The target is a bAvd-like domain-containing protein from the Microgenomates group: MGQKLDNITLDILELLFSVPASKDKVDILQQISTKIDLIKVLLRLAKDSQAIQNNKYLGLESILQEIGRMLGRWIRSTKQNSGQGQDKLL

The starting binder is a nanobody, numbered here sequentially rather than by an antibody scheme: EVQLVESGGGLVQPGGSLTLSCAASGFTVSDNIMAWYRQAPGKKRELVAAILLSGTAYYMDSVKGRFTISRDNAKNSVYLQMNSLRAEDTAVYYCARLDPYGPPEVSWGQGTLVTVSS

The site is helical. Target residues Leu13, Leu16, Phe17, Met70 and Trp74 form a hydrophobic patch, with charged Glu66 and Arg73 nearby. All three of the nanobody's binding loops (CDRs) and part of its framework touch the site.

Every structure and binding outcome here comes from computation rather than experiment. Each design makes one change to the best so far, called the incumbent.

## Design 1: position 104

Proline 104 to glycine alters a CDR3 residue that rests against target Trp74. The change is predicted to impair binding, and is dropped. No reliable pose emerges, perhaps because glycine removes a packing surface and loosens the loop.

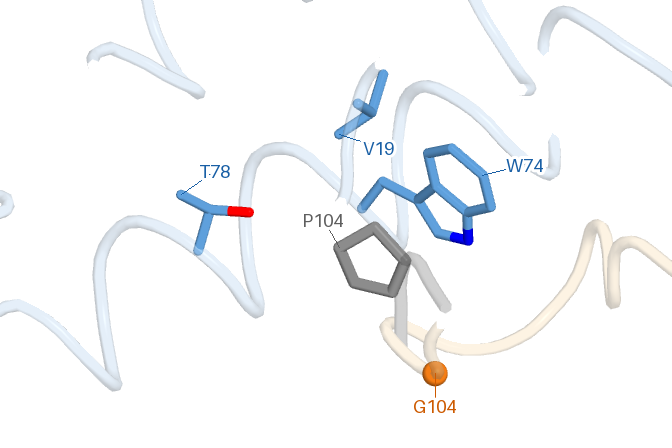
Proline 104 (gray) to glycine (orange), overlaid on the incumbent's pose, with target Val19, Trp74 and Thr78 (blue). Here and below, any dashes link polar atoms that lie close in one sampled model; the text counts only contacts that most of the models share.

## Design 2: position 104

Proline 104 to threonine replaces the same ring beside target Trp74. The predicted outcome, compared with the incumbent, is a loss. The pose is uncertain, and a small polar side chain may be a poor substitute for proline's ring.

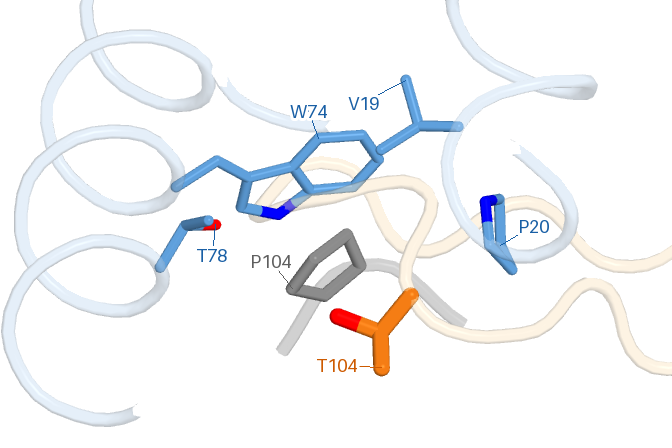
Proline 104 to threonine, overlaid on the incumbent's pose, with target Val19, Pro20 and Trp74.

## Design 3: position 52

Leucine 52 to proline changes a CDR2 residue that touches target Leu13 and Ile63. Against the incumbent, it wins on predicted binding, and is carried forward.

Pro52 only grazes target Leu13, which binder Ile33 now reaches, while binder Thr56 loses target Ile63. These contacts don't explain the gain, though proline may steady the loop.

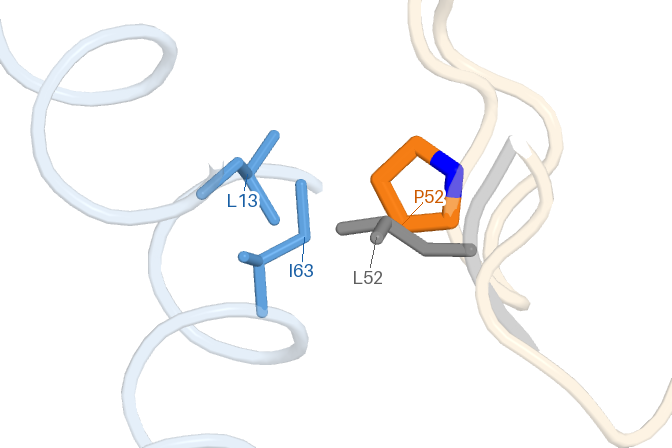
Leucine 52 to proline, with target Leu13 and Ile63.

## Design 4: position 33

Isoleucine 33 to proline affects CDR1 where it meets target Leu13 and Phe17. In the prediction, this change strongly disfavors binding, so isoleucine stays. There is no dependable pose; proline may sacrifice hydrophobic reach or distort the backbone.

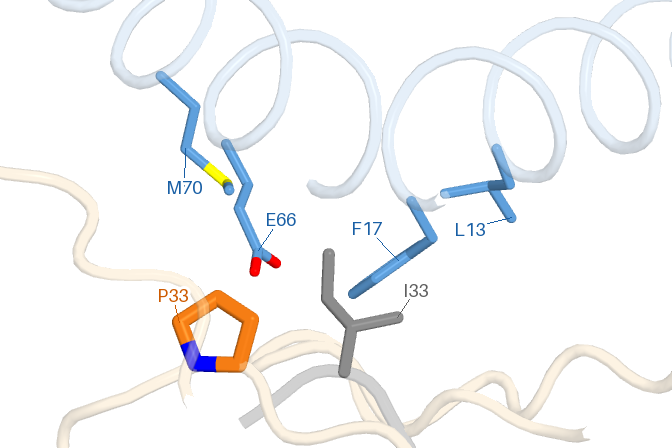
Isoleucine 33 to proline, with target Leu13, Phe17 and Met70.

## Design 5: position 98

Leucine 98 to phenylalanine enlarges a CDR3 residue nestled among target Leu16, Phe17 and Trp74. The result is expected to be a much looser binder than the incumbent. It cannot be placed with confidence, which suggests the ring is too bulky for this space.

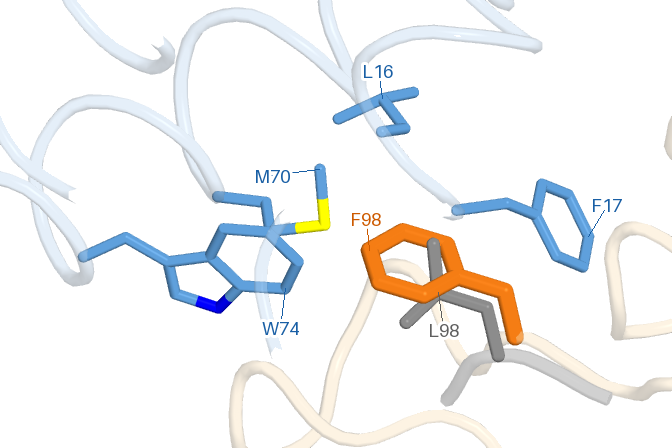
Leucine 98 to phenylalanine, with target Leu16, Phe17 and Trp74.

## Design 6: position 98

Leucine 98 to aspartate puts a charge where leucine touches target Leu16, Phe17 and Trp74. This variant is predicted to bind far more weakly than the incumbent. No convincing pose is found, plausibly because burying a carboxylate among nonpolar groups is costly.

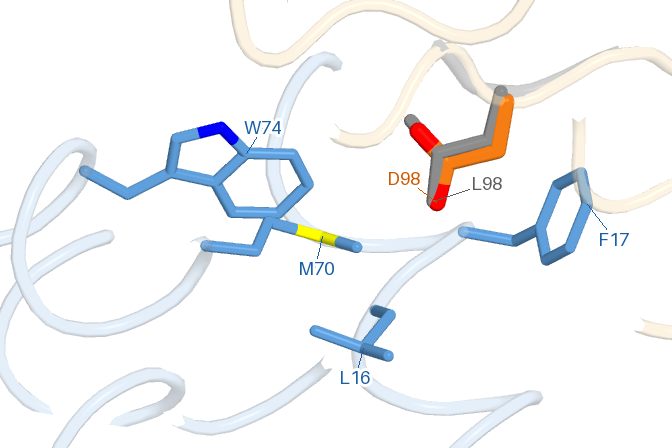
Leucine 98 to aspartate, overlaid on the incumbent's pose, with target Leu16, Phe17 and Trp74.

## Design 7: position 104

Proline 104 to tyrosine swaps the ring against target Trp74 for an aromatic one. It is expected to weaken binding, so proline stays.

Tyr104 touches target Val19, Pro20 and Trp74 and hydrogen-bonds to the backbone of target Leu16. However, binder Gly102 loses its backbone hydrogen bond to target Trp74. As with glycine and threonine, the cost may lie in losing the loop shape that proline sets.

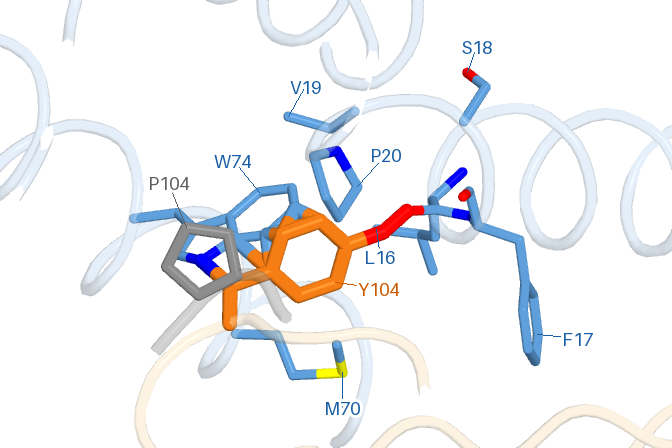
Proline 104 to tyrosine, with target Leu16, Val19, Pro20 and Trp74.

## Design 8: position 53

Leucine 53 to threonine replaces a CDR2 residue that just brushes target Glu66. The computed outcome is a gain in binding, and this becomes the incumbent.

Thr53 packs against target Glu66 and hydrogen-bonds to it; a hydroxyl likely suits that carboxylate better than a hydrocarbon does. Elsewhere, binder Tyr58 picks up target Leu60, and binder Leu47 takes over from binder Ile33 at target Leu13.

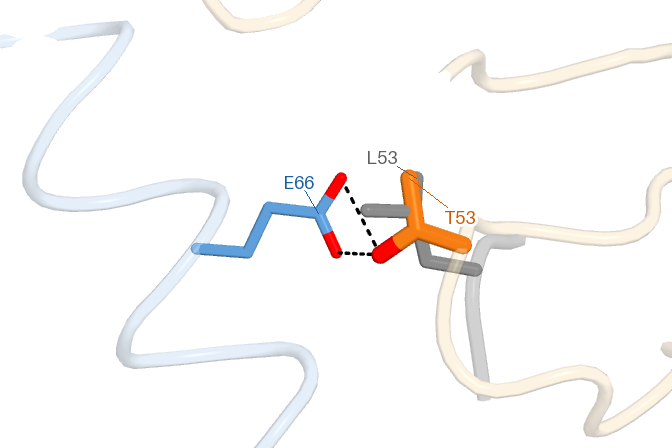
Leucine 53 to threonine, with target Glu66.

## Design 9: position 106

Valine 106 to alanine trims a CDR3 residue lying against target Phe17 and Pro20. It loses to the incumbent on predicted binding. Ala106 keeps only the Pro20 contact, and although binder Trp108 now meets target Phe17, that apparently fails to compensate.

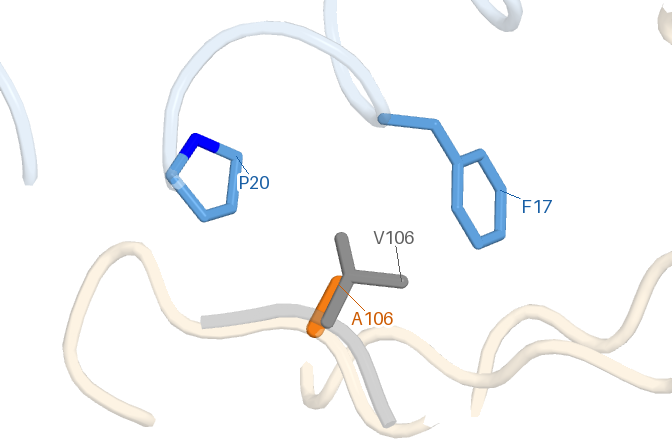
Valine 106 to alanine, with target Phe17 and Pro20.

## Design 10: position 106

Valine 106 to isoleucine adds a carbon at the same contact with target Phe17 and Pro20. As modelled, it heavily disfavors binding, and valine stays. Ile106 touches the same partners, so the contacts offer no explanation, though the fit may be too snug for extra bulk.

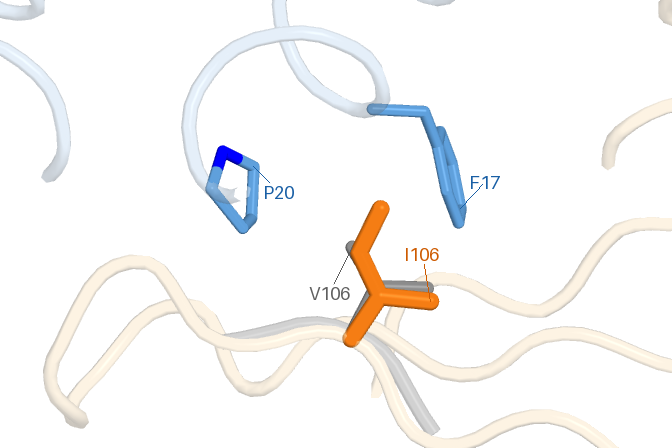
Valine 106 to isoleucine, with target Phe17 and Pro20.

## Design 11: position 33

Isoleucine 33 to aspartate alters a residue that now sits on target Phe17 and Met70. The resulting nanobody is predicted to bind far more loosely than the incumbent. Its pose is unresolved. Together with the proline result, this suggests the patch needs isoleucine's hydrophobic reach.

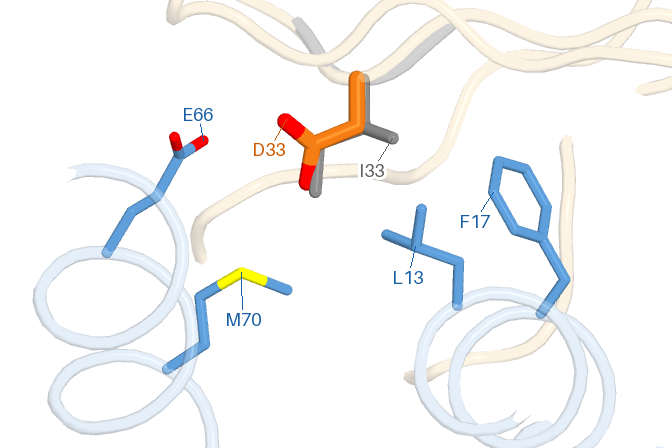
Isoleucine 33 to aspartate, overlaid on the incumbent's pose, with target Phe17, Glu66 and Met70.

## Design 12: position 100

Proline 100 to tryptophan replaces a CDR3 residue that touches target Glu66 and Met70 and makes a backbone hydrogen bond to target Arg73. The variant is predicted to show much weaker binding than the incumbent.

Trp100 keeps both packing partners but loses the hydrogen bond. That loss, or a less rigid loop, may outweigh new contacts from binder Ile33 to target Leu13 and binder Pro104 to target Val19.

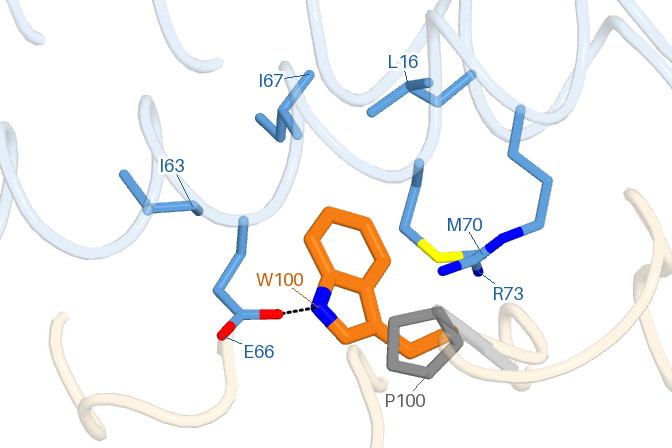
Proline 100 to tryptophan, with target Glu66, Met70 and Arg73.

## Design 13: position 35

Alanine 35 to isoleucine enlarges a CDR1 residue touching target Phe17. As modelled, this hurts binding, and is not kept.

Ile35 reaches target Leu13 as well as Phe17, but the pose shifts. Binder Ile33 leaves target Phe17 and Met70 for Glu66, and binder Tyr58 loses target Thr9. The added bulk seems to push the nanobody off its seat.

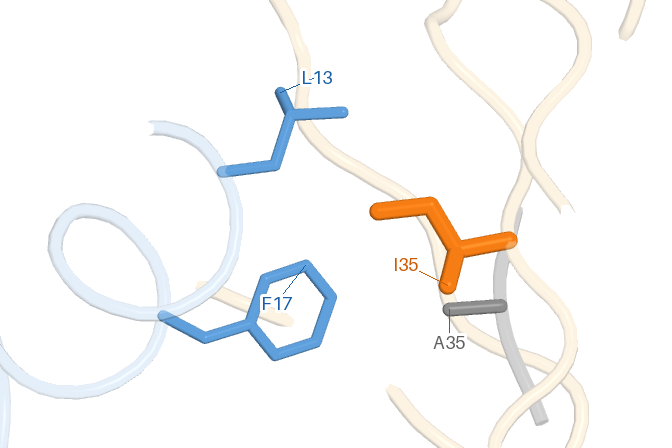
Alanine 35 to isoleucine, with target Leu13 and Phe17.

## Design 14: position 53

Threonine 53 to glutamate replaces the residue hydrogen-bonded to target Glu66. Relative to the incumbent, the expected outcome is a loss of binding. Glu53 still touches target Glu66, but the hydrogen bond is gone and the two negative charges likely repel.

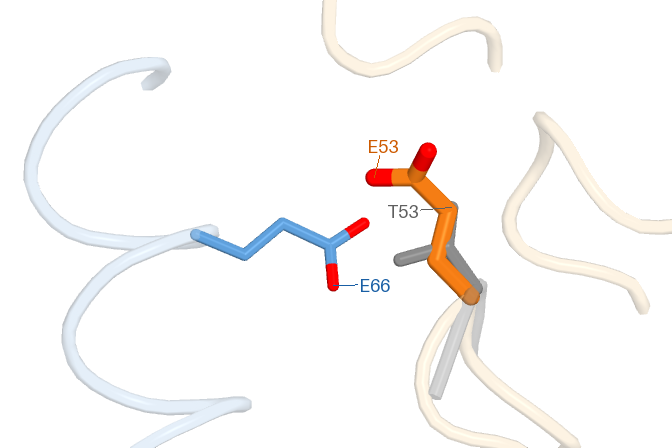
Threonine 53 to glutamate, with target Glu66.

## Design 15: position 105

Glutamate 105 to glutamine neutralizes a CDR3 residue that skims target Pro20. It roughly ties on predicted binding, so the incumbent stands. Gln105 makes the same faint contact, and binder Pro52 settles against target Leu13. The charge here seems to matter little.

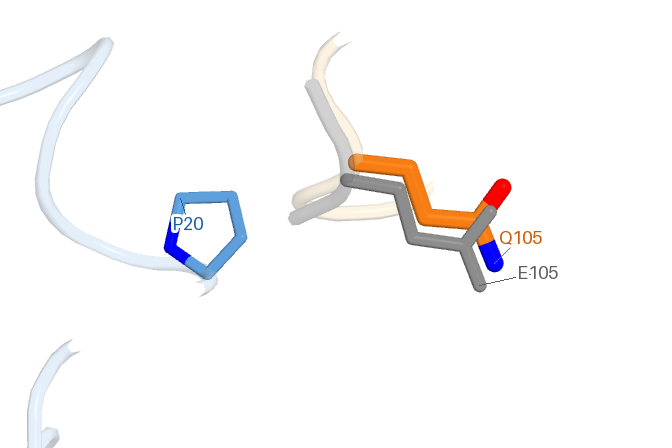
Glutamate 105 to glutamine, with target Pro20.

## Design 16: position 106

Valine 106 to glutamate brings a charge to the contact with target Phe17 and Pro20. The change is computed to disfavor binding severely, and is discarded. No trustworthy pose remains; a long, charged side chain probably suits neither nonpolar ring.

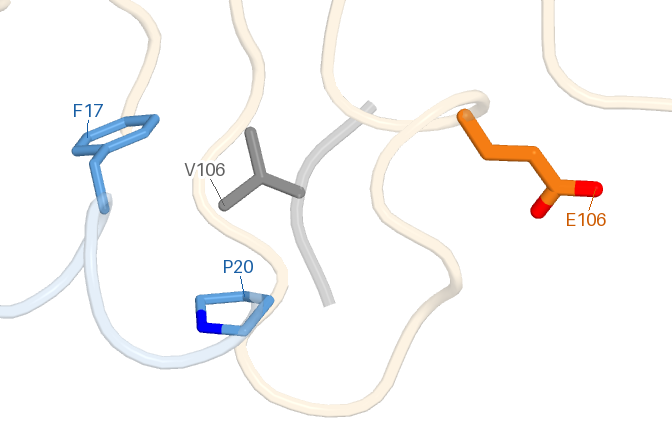
Valine 106 to glutamate, overlaid on the incumbent's pose, with target Phe17 and Pro20.

## Design 17: position 98

Leucine 98 to isoleucine reshapes a side chain now touching target Leu16, Phe17, Met70 and Trp74. The result is predicted to bind about as tightly as the incumbent, which stays.

Ile98 keeps all those partners but Met70, while target Leu13 trades binder Leu47 for binder Pro52. An aliphatic residue of the same size appears to be tolerated.

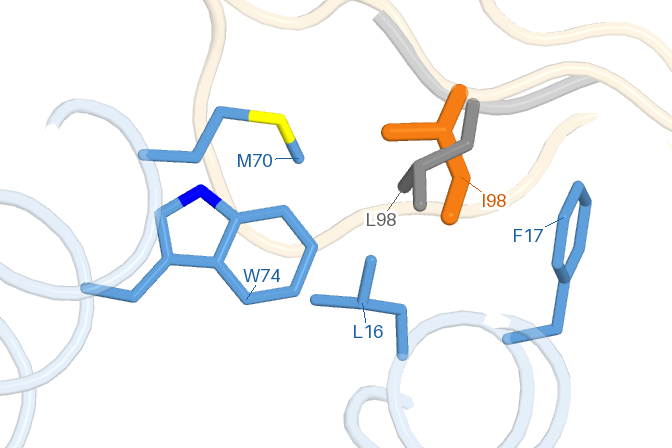
Leucine 98 to isoleucine, with target Leu16, Phe17, Met70 and Trp74.

## Design 18: position 101

Tyrosine 101 to aspartate changes a CDR3 residue in glancing contact with target Arg73. The variant is expected to bind more strongly than the incumbent, and replaces it. Asp101 makes equally light contact, so packing doesn't account for the gain, but longer-range attraction to the arginine might.

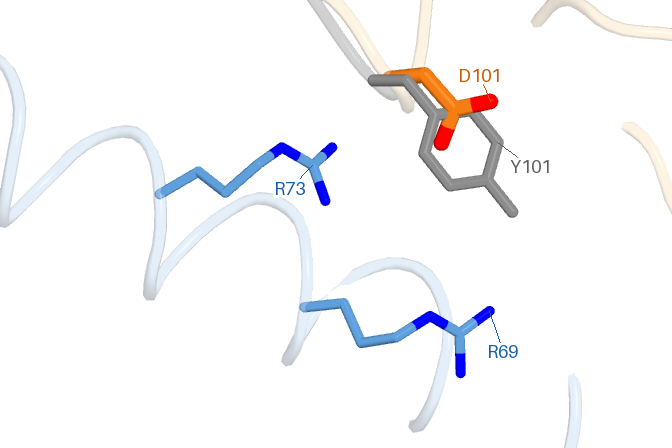
Tyrosine 101 to aspartate, with target Arg69 and Arg73.

## What this target wants

The best design combines leucine 52 to proline, leucine 53 to threonine and tyrosine 101 to aspartate: EVQLVESGGGLVQPGGSLTLSCAASGFTVSDNIMAWYRQAPGKKRELVAAIPTSGTAYYMDSVKGRFTISRDNAKNSVYLQMNSLRAEDTAVYYCARLDPDGPPEVSWGQGTLVTVSS

It is predicted to bind far better than the starting nanobody, with moderate confidence in the modelled interface.

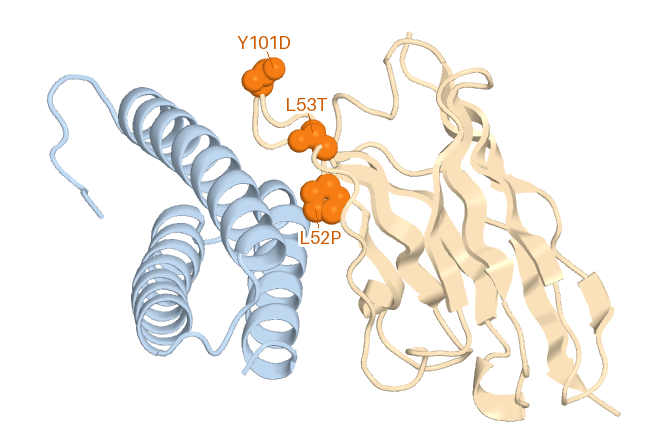
The final complex, with the target in pale blue, the binder in pale orange and the changed side chains as orange spheres.

The predictions favor a closely fitted hydrophobic core around target Phe17, built from binder Ile33, Ala35, Tyr37, Ala96, Leu98 and Val106. Among the residues tried, they prefer isoleucine at 33, a small alanine at 35, leucine or isoleucine at 98, and valine at 106. Binder Leu47 and Tyr58 extend the interface, but are never varied.

Around that core, they favor prolines at binder positions 52, 100 and 104, possibly for loop shape, with CDR3 keeping its backbone hydrogen bonds to target Arg73 and Trp74. They also favor a neutral hydrogen-bonding residue at 53, facing target Glu66, and an acidic one at 101, near target Arg73.

The changes they disfavor are charges or extra bulk in the core, trimming Val106, a proline at 33, replacing either CDR3 proline, and a negative charge beside target Glu66.